Designing a minibinder against a methyl-accepting chemotaxis protein

The target is a methyl-accepting chemotaxis protein from Bacillus pumilus, possibly just one domain of it.

Target sequence: MTSIAKSIEENGTAIQALETRSAEINHIPHVITDIANQTNLLALNAAIEAARAGEHRKRFAVVADEVRKLAEESQSSSNMISHLISEIQKEMTHSTNAIKRVREETSQGTVLISHRRII

Starting binder sequence: SSFQELANQVLDIIDQQKDNFLKNNPLEPEIEKALDDLIDAVKKLLRAIVDGTATPGQRADFRKKQQDLMDAI

Computed backbone of the complex, before any changes:
């Protein structure tokens, strides 16, 4: 196995491990979004209680606003993590394409060398 | 109060969602810990907001756990 062919195989193995890890983490934004949605439901109900509450209206209004902000921050976390995963997947695609091109060029070079030696 | 009961139900749902996710989605230990810490920070902050005891330190802890998860990924 040539030094180039060994390097291609090792990089392919590393990319496969990254693809497996990326698939495992791809669902993390979904669970964080679900948590943000549950938090937002609580904010909505706090706002409803504020509308109903008379003497407690100000307290429930403060809670509603703070819970809504937490829900928004949780959704922002999900979005940032989704963006990070997307950038990782783009880098893996770039690396996969680069390895594919090197494999094609190496295979072409190997055939040419073998052809000359035979004849 | 009924609002406190709803808050307790939401916190329980968040726990169930976390537990179901971790059961069904094996993660590297450092990523799993960072996710668990982030969800715990959300739960603690939510409880504190509902109880009226939330502090700027708890909000800072939530943001740190968010960054810790991104770093682990």
């Amino acid at each position: 196995m040539t030094s180039i062919a060994k390097s291609i195989e090792e990089n392919g193995t590393a990319i496969q491990a990254l693809e497996t890890r990326s698939a495992e983490i791809n669902h993390i934004p979904h669970v964080i979004t679900d948590i943000a949605n549950q938090t937002n439901l609580l904010a909505l109900n706090a706002a409803i209680e504020a509308a109903r509450a008379g003497e407690h209206r100000k307290r429930f209004a403060v809670v509603a606003d703070e819970v809504r902000k937490l829900a928004e921050e949780s959704q922002s976390s999900s979005n940032m993590i989704s963006h990070l995963i997307s950038e990782i997947q783009k880098e893996m695609t770039h690396s996969t394409n680069a390895i594919k091109r090197v494999r094609e060029e190496t295979s072409q070079g190997t055939v040419l060398i073998s052809h000359r030696r035979i004849i | 109060s009924s609002f406190q009961e709803l808050a307790n139900q939401v916190l329980d749902i968040i726990d169930q969602q976390k537990d179901n996710f971790l059961k069904n989605n094996p993660l590297e230990p450092e990523i799993e810990k960072a996710l668990d810490d982030l969800i715990d920070a959300v739960k603690k902050l939510l409880r504190a907001i509902v109880d009226g005891t939330a502090t700027p330190g708890q909000r800072a802890d939530f943001r740190k756990k968010q960054q810790d998860l991104m770093d682990a990924i």

Nothing here rests on binding measurements, and every structure and effect is a prediction.

The first trial makes the replacements P26L and L69S in the binder. Pro26, in a loop, grazes target Glu24, while Leu69, in helix 3, rests on target Ile81. Predicted affinity decreases sharply, so the starting design remains the incumbent, the best so far. Leu26 still only grazes Glu24, Ser69 finds no steady partner, and the binder loses contacts with target Arg21 and Glu24 elsewhere. A small polar serine probably cannot cover the hydrophobic surface that leucine did.

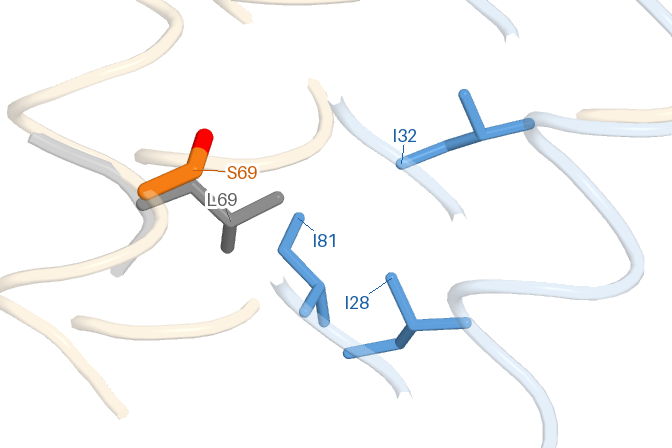
L69S near target Ile28, Ile32 and Ile81, with the old side chain gray, the new one orange and target residues blue. Throughout, dashed lines are the polar contacts of just the one model drawn; a bond that most other predictions lack is treated as absent in the text.

Trial 2 combines F3I and I49V. Binder Phe3, in helix 1, lies against target Leu42, Ala46, Phe60 and Val63, and Ile49, in helix 2, meets target Val63, Glu66 and Leu70. The variant is predicted to bind worse. Both smaller side chains lose Val63, and Val49 also trades Leu70 for Val67. Binder Leu6 and Ala7 leave target Leu42, suggesting that the packing loosens around this patch.

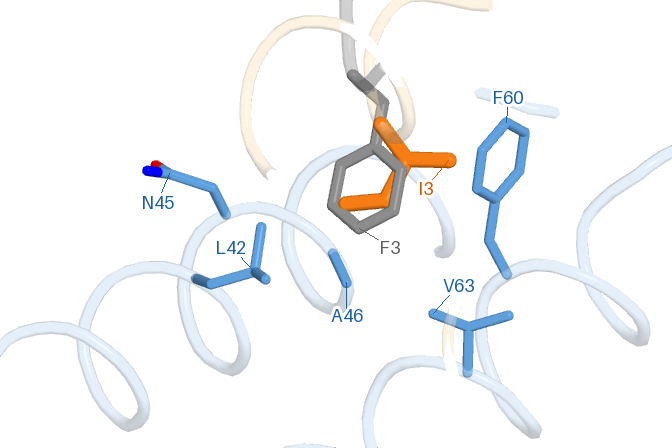
F3I beside target Leu42, Ala46, Phe60 and Val63.

Next come S2F and F21L, both in binder helix 1. Ser2 only brushes target Glu49, whereas Phe21 covers target His27, Ile28 and Val31. The result scores far below the incumbent. No reliable binding arrangement emerges, so there are no new contacts to read. Losing the broad aromatic face of Phe21 may matter, but so may the added bulk at position 2.

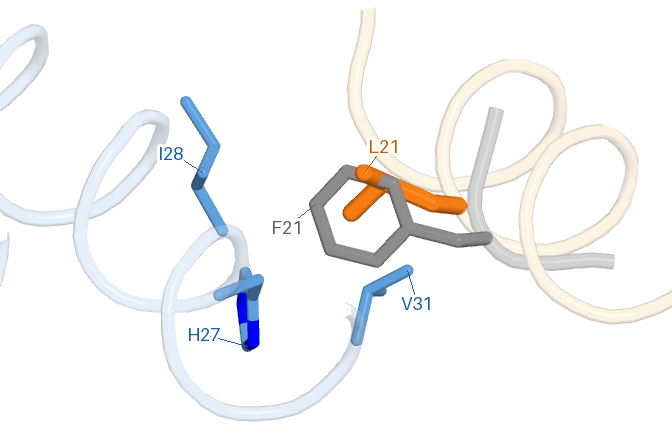
F21L with target His27, Ile28 and Val31.

Trial 4 swaps isomers in helix 1 with L6I and I14L. Binder Leu6 contacts target Leu42 and Asn45, and Ile14 contacts target Ile35. This design is a much poorer predicted binder, and its placement on the target is too uncertain to explain why. Isoleucine branches nearer the backbone than leucine, so equal size need not mean equal fit.

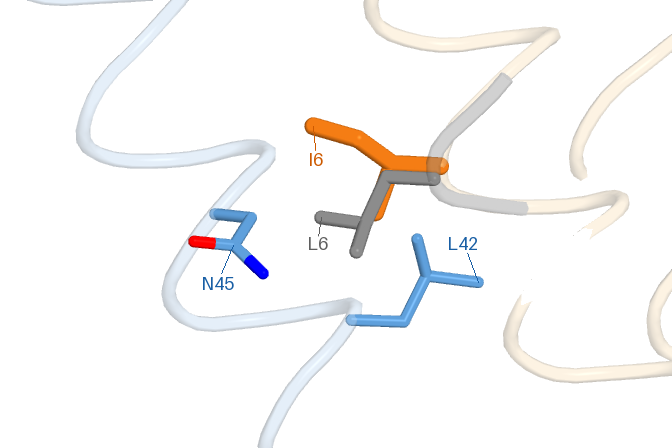
L6I next to target Leu42 and Asn45.

Trial 5 pairs L27S with I49L. The binder's loop residue Leu27 sits on target Glu24, Ile25 and Ile28, and Ile49 on target Val63, Glu66 and Leu70. Predicted affinity decreases steeply, again without a trustworthy model of the complex. Serine would remove much of the loop's hydrophobic surface, although the altered shape at position 49 could also contribute.

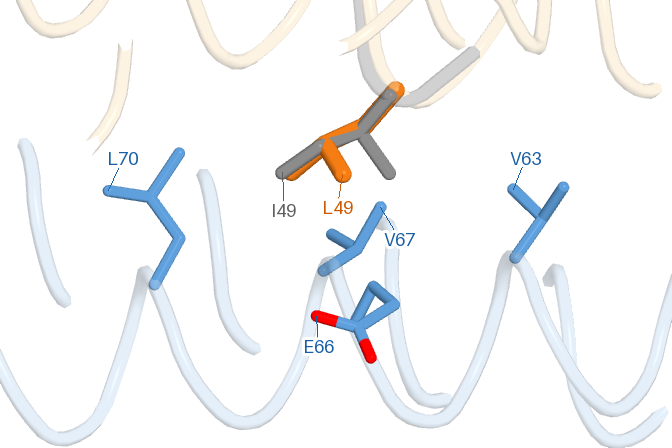
I49L among target Val63, Glu66, Val67 and Leu70.

In trial 6, F3A accompanies Q66F. Binder Phe3 spans the patch around target Phe60, while Gln66, in helix 3, hydrogen-bonds to target Ser77 and touches Met80. The pair is inferior by the score. Ala3 reaches only target Val63, and binder Ser2 and Leu6 move onto Phe60 as other helix 1 contacts disappear. Phe66 gives up the hydrogen bond but meets target Ile32, Ser74, Ser77 and Ile81. That broader contact may be too little to offset the two losses.

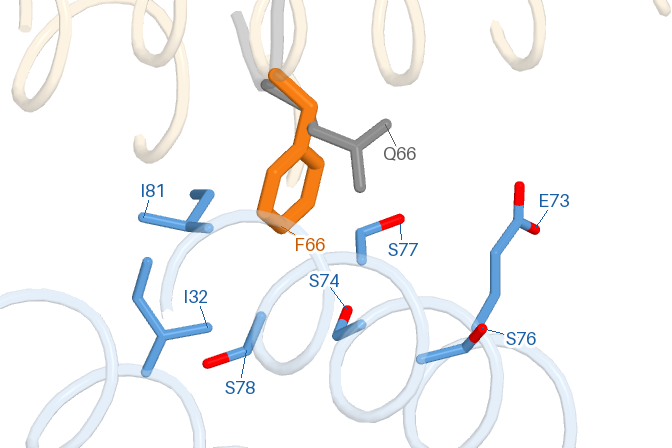
Q66F with target Ile32, Ser74, Ser77 and Ile81.

Trial 7 tests P26H and I73Y. Binder Pro26 is only lightly in touch with target Glu24. Ile73, the binder's C-terminal residue, leans on target Leu84 and hydrogen-bonds through its backbone to target Arg21. The design is predicted to bind far worse, and no dependable complex is modelled. Tyrosine could be too large for the space beside Leu84, but there are no contacts to confirm this.

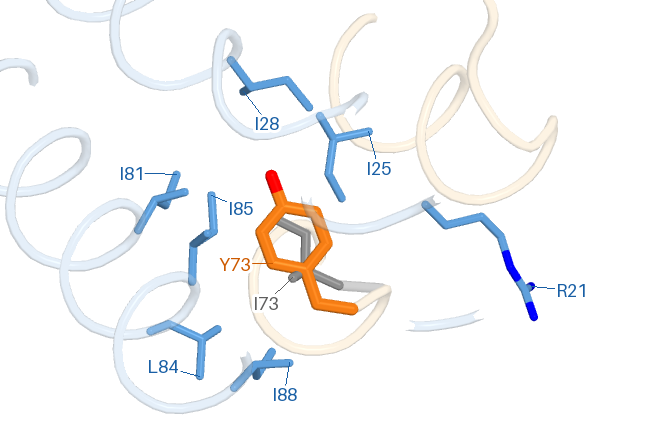
I73Y near target Arg21, Ile81, Leu84 and Ile88.

Trial 8 introduces I13T and R63H. Binder Ile13, in helix 1, lies against target Gln38, and Arg63, in helix 3, forms a salt bridge with target Glu73. Predicted affinity increases, and both replacements enter the new incumbent. Thr13 keeps the Gln38 contact, while His63 only skims Glu73 in this model. Threonine may suit a polar neighbor better than isoleucine, and an exposed salt bridge can be worth little because water competes for both charges. Still, the contacts show no clear gain, and neither replacement can be credited alone.

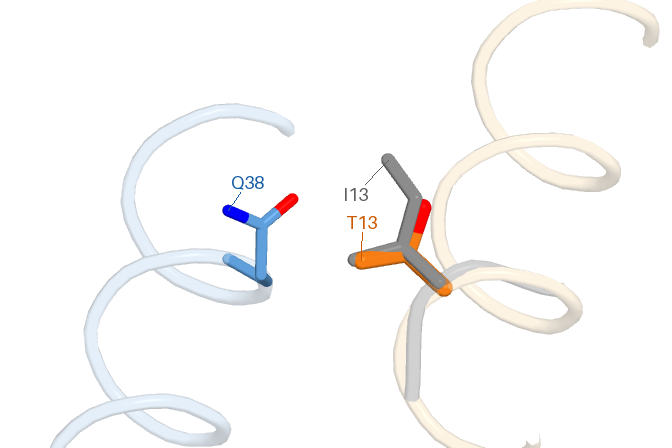
I13T beside target Gln38.

Trial 9 applies F3I with I49F. In the incumbent, binder Phe3 still covers target Leu42, Ala46, Phe60 and Val63, and Ile49 touches target Glu66 and Leu70. The variant scores well below the incumbent. Ile3 again misses Val63, while Phe49 adds target Val67. The extra contact need not be comfortable: a rigid ring may crowd this site, compounding the loss of coverage at position 3.

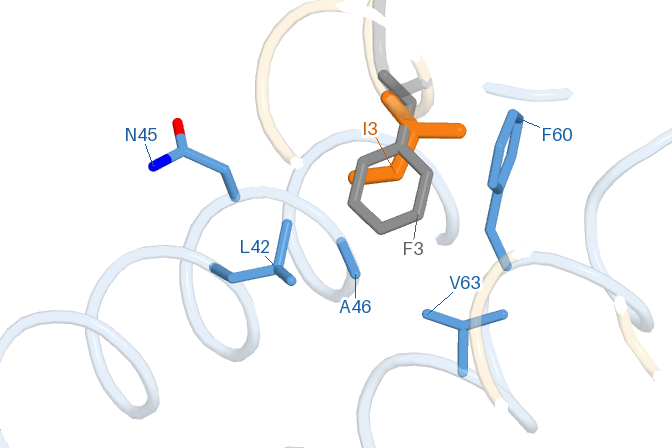
F3I with target Leu42, Asn45, Ala46, Phe60 and Val63.

L38I and F62I make up trial 10. Binder Leu38, in helix 2, just reaches target Ile32 and Ser77, and Phe62, in helix 3, lies along target Glu73. A large decrease in predicted affinity follows. Ile38 has no steady target contact, and Ile62 only grazes target Leu70. Such modest contact changes hardly explain the drop, so the original residues may also help hold the binder's own helices together.

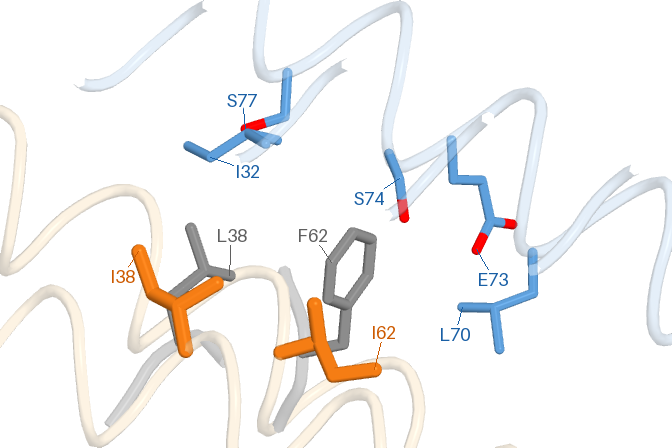
F62I and L38I near target Ile32, Leu70, Glu73 and Ser77.

Trial 11 changes binder helix 2 with V42R and L46I. Val42 makes only slight contact with target Ile35, Leu70 and Ser74, while Leu46 nestles against target Leu42, Val67 and Leu70. This is a far poorer predicted binder. Arg42 hydrogen-bonds to target Thr39 and Ser74, but Ile46 loses target Leu42 and Val67, keeping Leu70 and adding Thr39. Disturbed hydrophobic packing, or the cost of burying arginine's charge, could outweigh the new bonds.

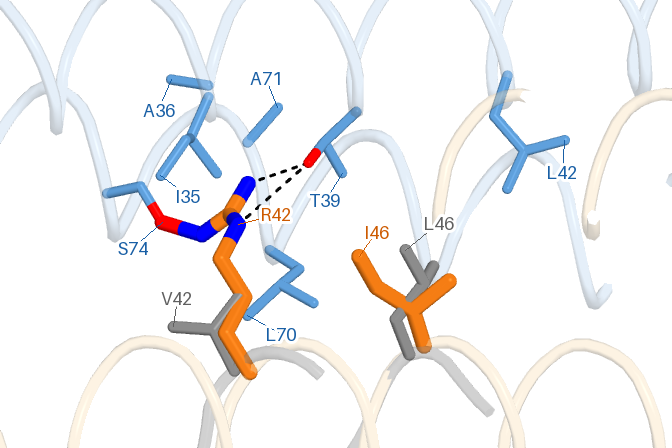
V42R and L46I among target Ile35, Thr39, Leu42, Leu70 and Ser74.

Trial 12 brings in L6Q and V42Q. Binder Leu6 touches target Leu42 and Asn45, and Val42 is in loose contact with target Ile35, Leu70 and Ser74. The design is predicted to bind better and becomes the incumbent, carrying both glutamines along with Thr13 and His63. Gln6 hydrogen-bonds to target Asn45. Gln42 bonds to target Thr39 and Ser74 and rests on Leu70. Glutamine reaches the same polar partners as arginine without a charge, and this time binder Leu46 is intact. Either glutamine, or both, may account for the gain.

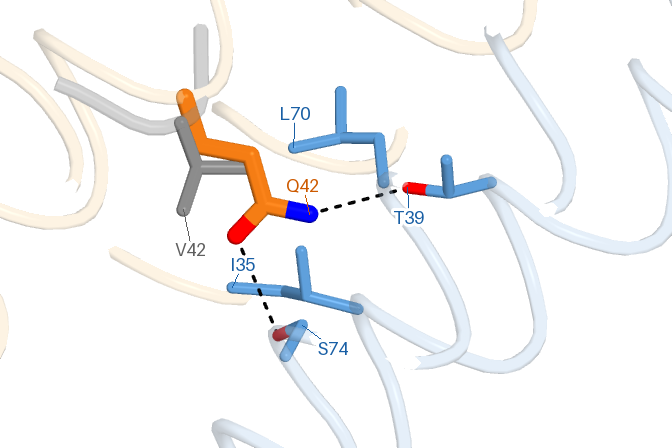
V42Q with target Ile35, Thr39, Leu70 and Ser74.

Trial 13 alters binder helix 3 with Q66K and M70F. Gln66 now hydrogen-bonds to the backbone of target Glu73 and touches Ser77, and Met70 lies on target Met80 and Ile81. Predicted affinity is essentially unchanged, so neither replacement is kept. Lys66 only brushes Glu73 and Ser77, while Phe70 holds Met80 and exchanges Ile81 for Leu84. These positions seem fairly accommodating, unless a gain and a loss cancel.

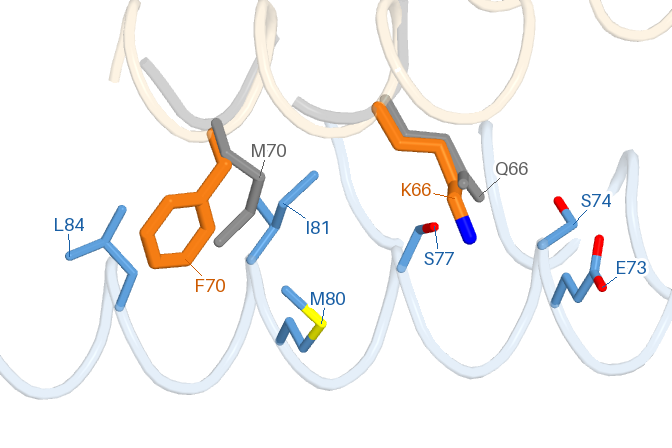
M70F and Q66K near target Glu73, Ser77, Met80, Ile81 and Leu84.

Trial 14 combines P26L and Q42L. Binder Pro26 skims target Glu24, and Gln42 holds its hydrogen bonds to target Thr39 and Ser74. The variant scores about level with the incumbent, which stays. Leu26 adds no firm contact, and the new leucine at 42 settles against target Ile35. Hydrophobic packing can apparently stand in for the hydrogen bonds, so they cannot be called essential. The tolerance of P26L also points to L69S as the likelier cause of the first trial's drop.

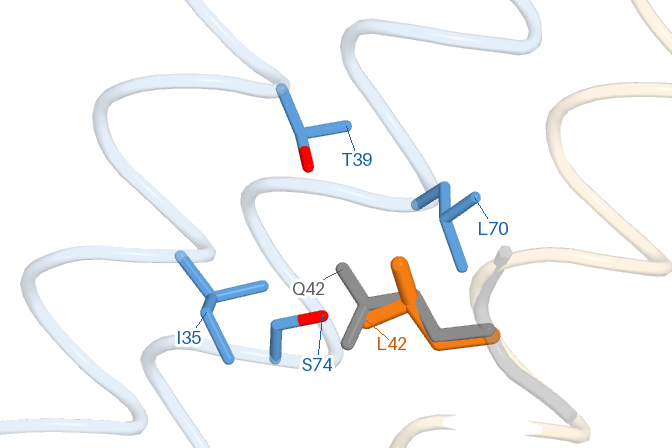
Q42L beside target Ile35, Thr39, Leu70 and Ser74.

In trial 15 the replacements are F3N and M70I. Binder Phe3 contacts target Leu42, Ala46, Glu49, Phe60 and Val63, and Met70 contacts target Met80 and Ile81. The design is predicted to bind worse. Ile70 keeps both partners, but Asn3 makes only glancing contacts, and binder Ala7 leaves target Leu42. Position 3 is the likelier cause, since asparagine, like isoleucine and alanine before it, covers less of this largely hydrophobic patch.

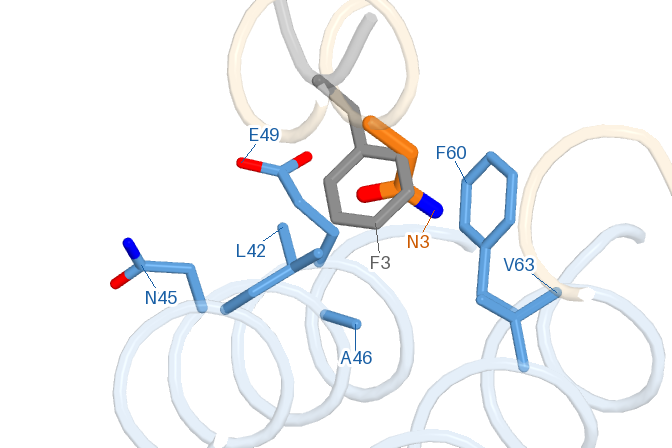
F3N with target Leu42, Ala46, Glu49, Phe60 and Val63.

Trial 16 returns to binder helix 1 with I14T and F21I. Ile14 rests on target Ile35, and Phe21 on target His27, Ile28 and Val31. By the score, the result is greatly inferior. Thr14 still meets Ile35, though with less hydrophobic surface, and Ile21 loses Ile28. Binder Asn25 gains a hydrogen bond to His27 without rescuing the design. Together with trial 3, this suggests that position 21 needs the reach of the ring, although neither trial isolates it.

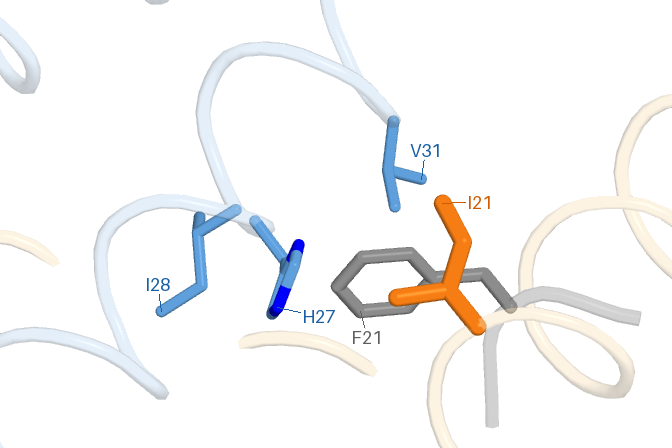
F21I next to target His27, Ile28 and Val31.

Trial 17 pairs Q4E with I39Y. Binder Gln4, in helix 1, has no steady partner on the target, while Ile39, in helix 2, presses against target Ile35. Predicted affinity decreases greatly. Glu4 likewise makes no steady contact, and Tyr39 keeps Ile35. However, binder Leu35 loses target Ile32, Val10 loses target Gln38, and Gln42 loses its bond to target Thr39. The bulky tyrosine may wedge the surfaces apart.

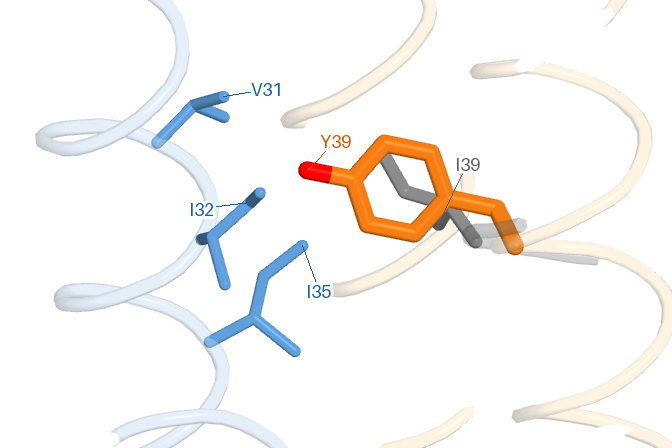
I39Y near target Val31, Ile32 and Ile35.

Trial 18 makes D51E and L69Y. Binder Asp51, in helix 2, has no lasting target contact, and Leu69 sits on target Ile81. The variant is a much poorer predicted binder. Glu51 also stays clear of the target. Tyr69 reaches target Ile28 as well as Ile81, but binder Leu27 loses target Ile25 and Gln42 its bond to target Thr39. With serine apparently too small and polar and tyrosine too bulky, position 69 seems to need a medium-sized hydrophobic side chain.

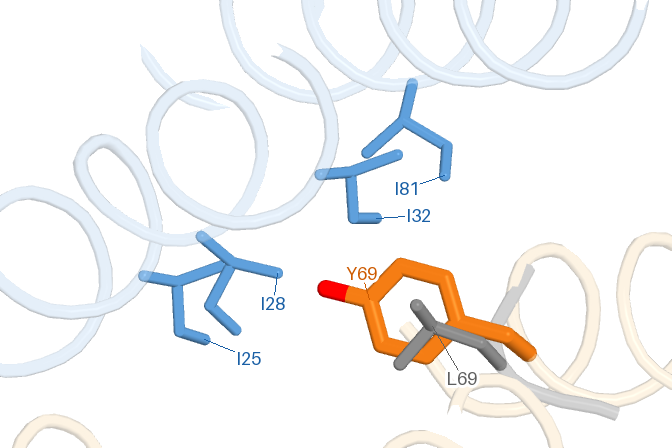
L69Y among target Ile25, Ile28, Ile32 and Ile81.

Trial 19 tries P26Y with R59H. Binder Pro26 grazes target Glu24, and Arg59, in helix 3, now forms a salt bridge with target Glu66. The design is predicted to bind about as well as the incumbent and is not adopted. Tyr26 makes firmer contact with Glu24, while His59 has no steady partner. Either both effects are small or they offset each other.

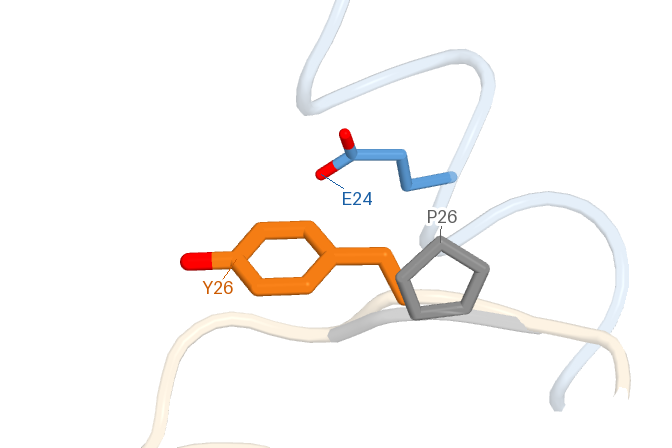
P26Y beside target Glu24.

The best design overall is the incumbent from trial 12, carrying L6Q, I13T, V42Q and R63H. It scores far above the starting design, and its interface is modelled with confidence. In this final model, binder His63 hydrogen-bonds to target Glu73, and binder Glu28 forms a salt bridge with target Arg21.

Final binder sequence: SSFQEQANQVLDTIDQQKDNFLKNNPLEPEIEKALDDLIDAQKKLLRAIVDGTATPGQRADFHKKQQDLMDAI

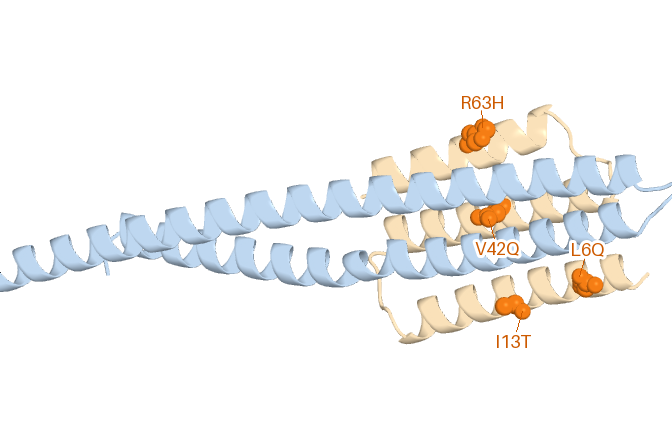
The whole final complex, with the target pale blue, the binder pale orange and the side chains that differ from the start as orange spheres.

The predictions favor a binder that covers the long hydrophobic surface of the target's helices with closely fitted side chains. Because replacements came in pairs, the preferences at individual positions remain inferences. Aromatic rings appear to suit binder position 3, over target Leu42, Ala46, Phe60 and Val63, and position 21, over target His27, Ile28 and Val31. Medium-sized aliphatic side chains are favored elsewhere: binder Leu27 on target Ile25 and Ile28, Ile14 and Ile39 on target Ile35, Leu46 and Ile49 around target Val67, Leu70 and Glu66, and Leu69 and Ile73 near target Ile81. Binder Leu38 and Phe62 also seem worth keeping.

Where the target offers polar groups, the predictions favor binder Gln6 facing target Asn45 and Thr13 beside target Gln38. Position 42 accepts either glutamine, bonding to target Thr39 and Ser74, or leucine, against target Ile35. Binder positions 26, 59, 66 and 70 allow some variation, and the arginine salt bridges at 59 and 63 appear dispensable.

The predictions argue against shrinking the two aromatic anchors, putting serine in place of a packed leucine, forcing rings into positions 39, 49, 69 or 73, and possibly burying a charge at 42. Even exchanges between leucine and isoleucine call for caution, and an added contact is no guarantee of higher predicted affinity when the packing around it suffers.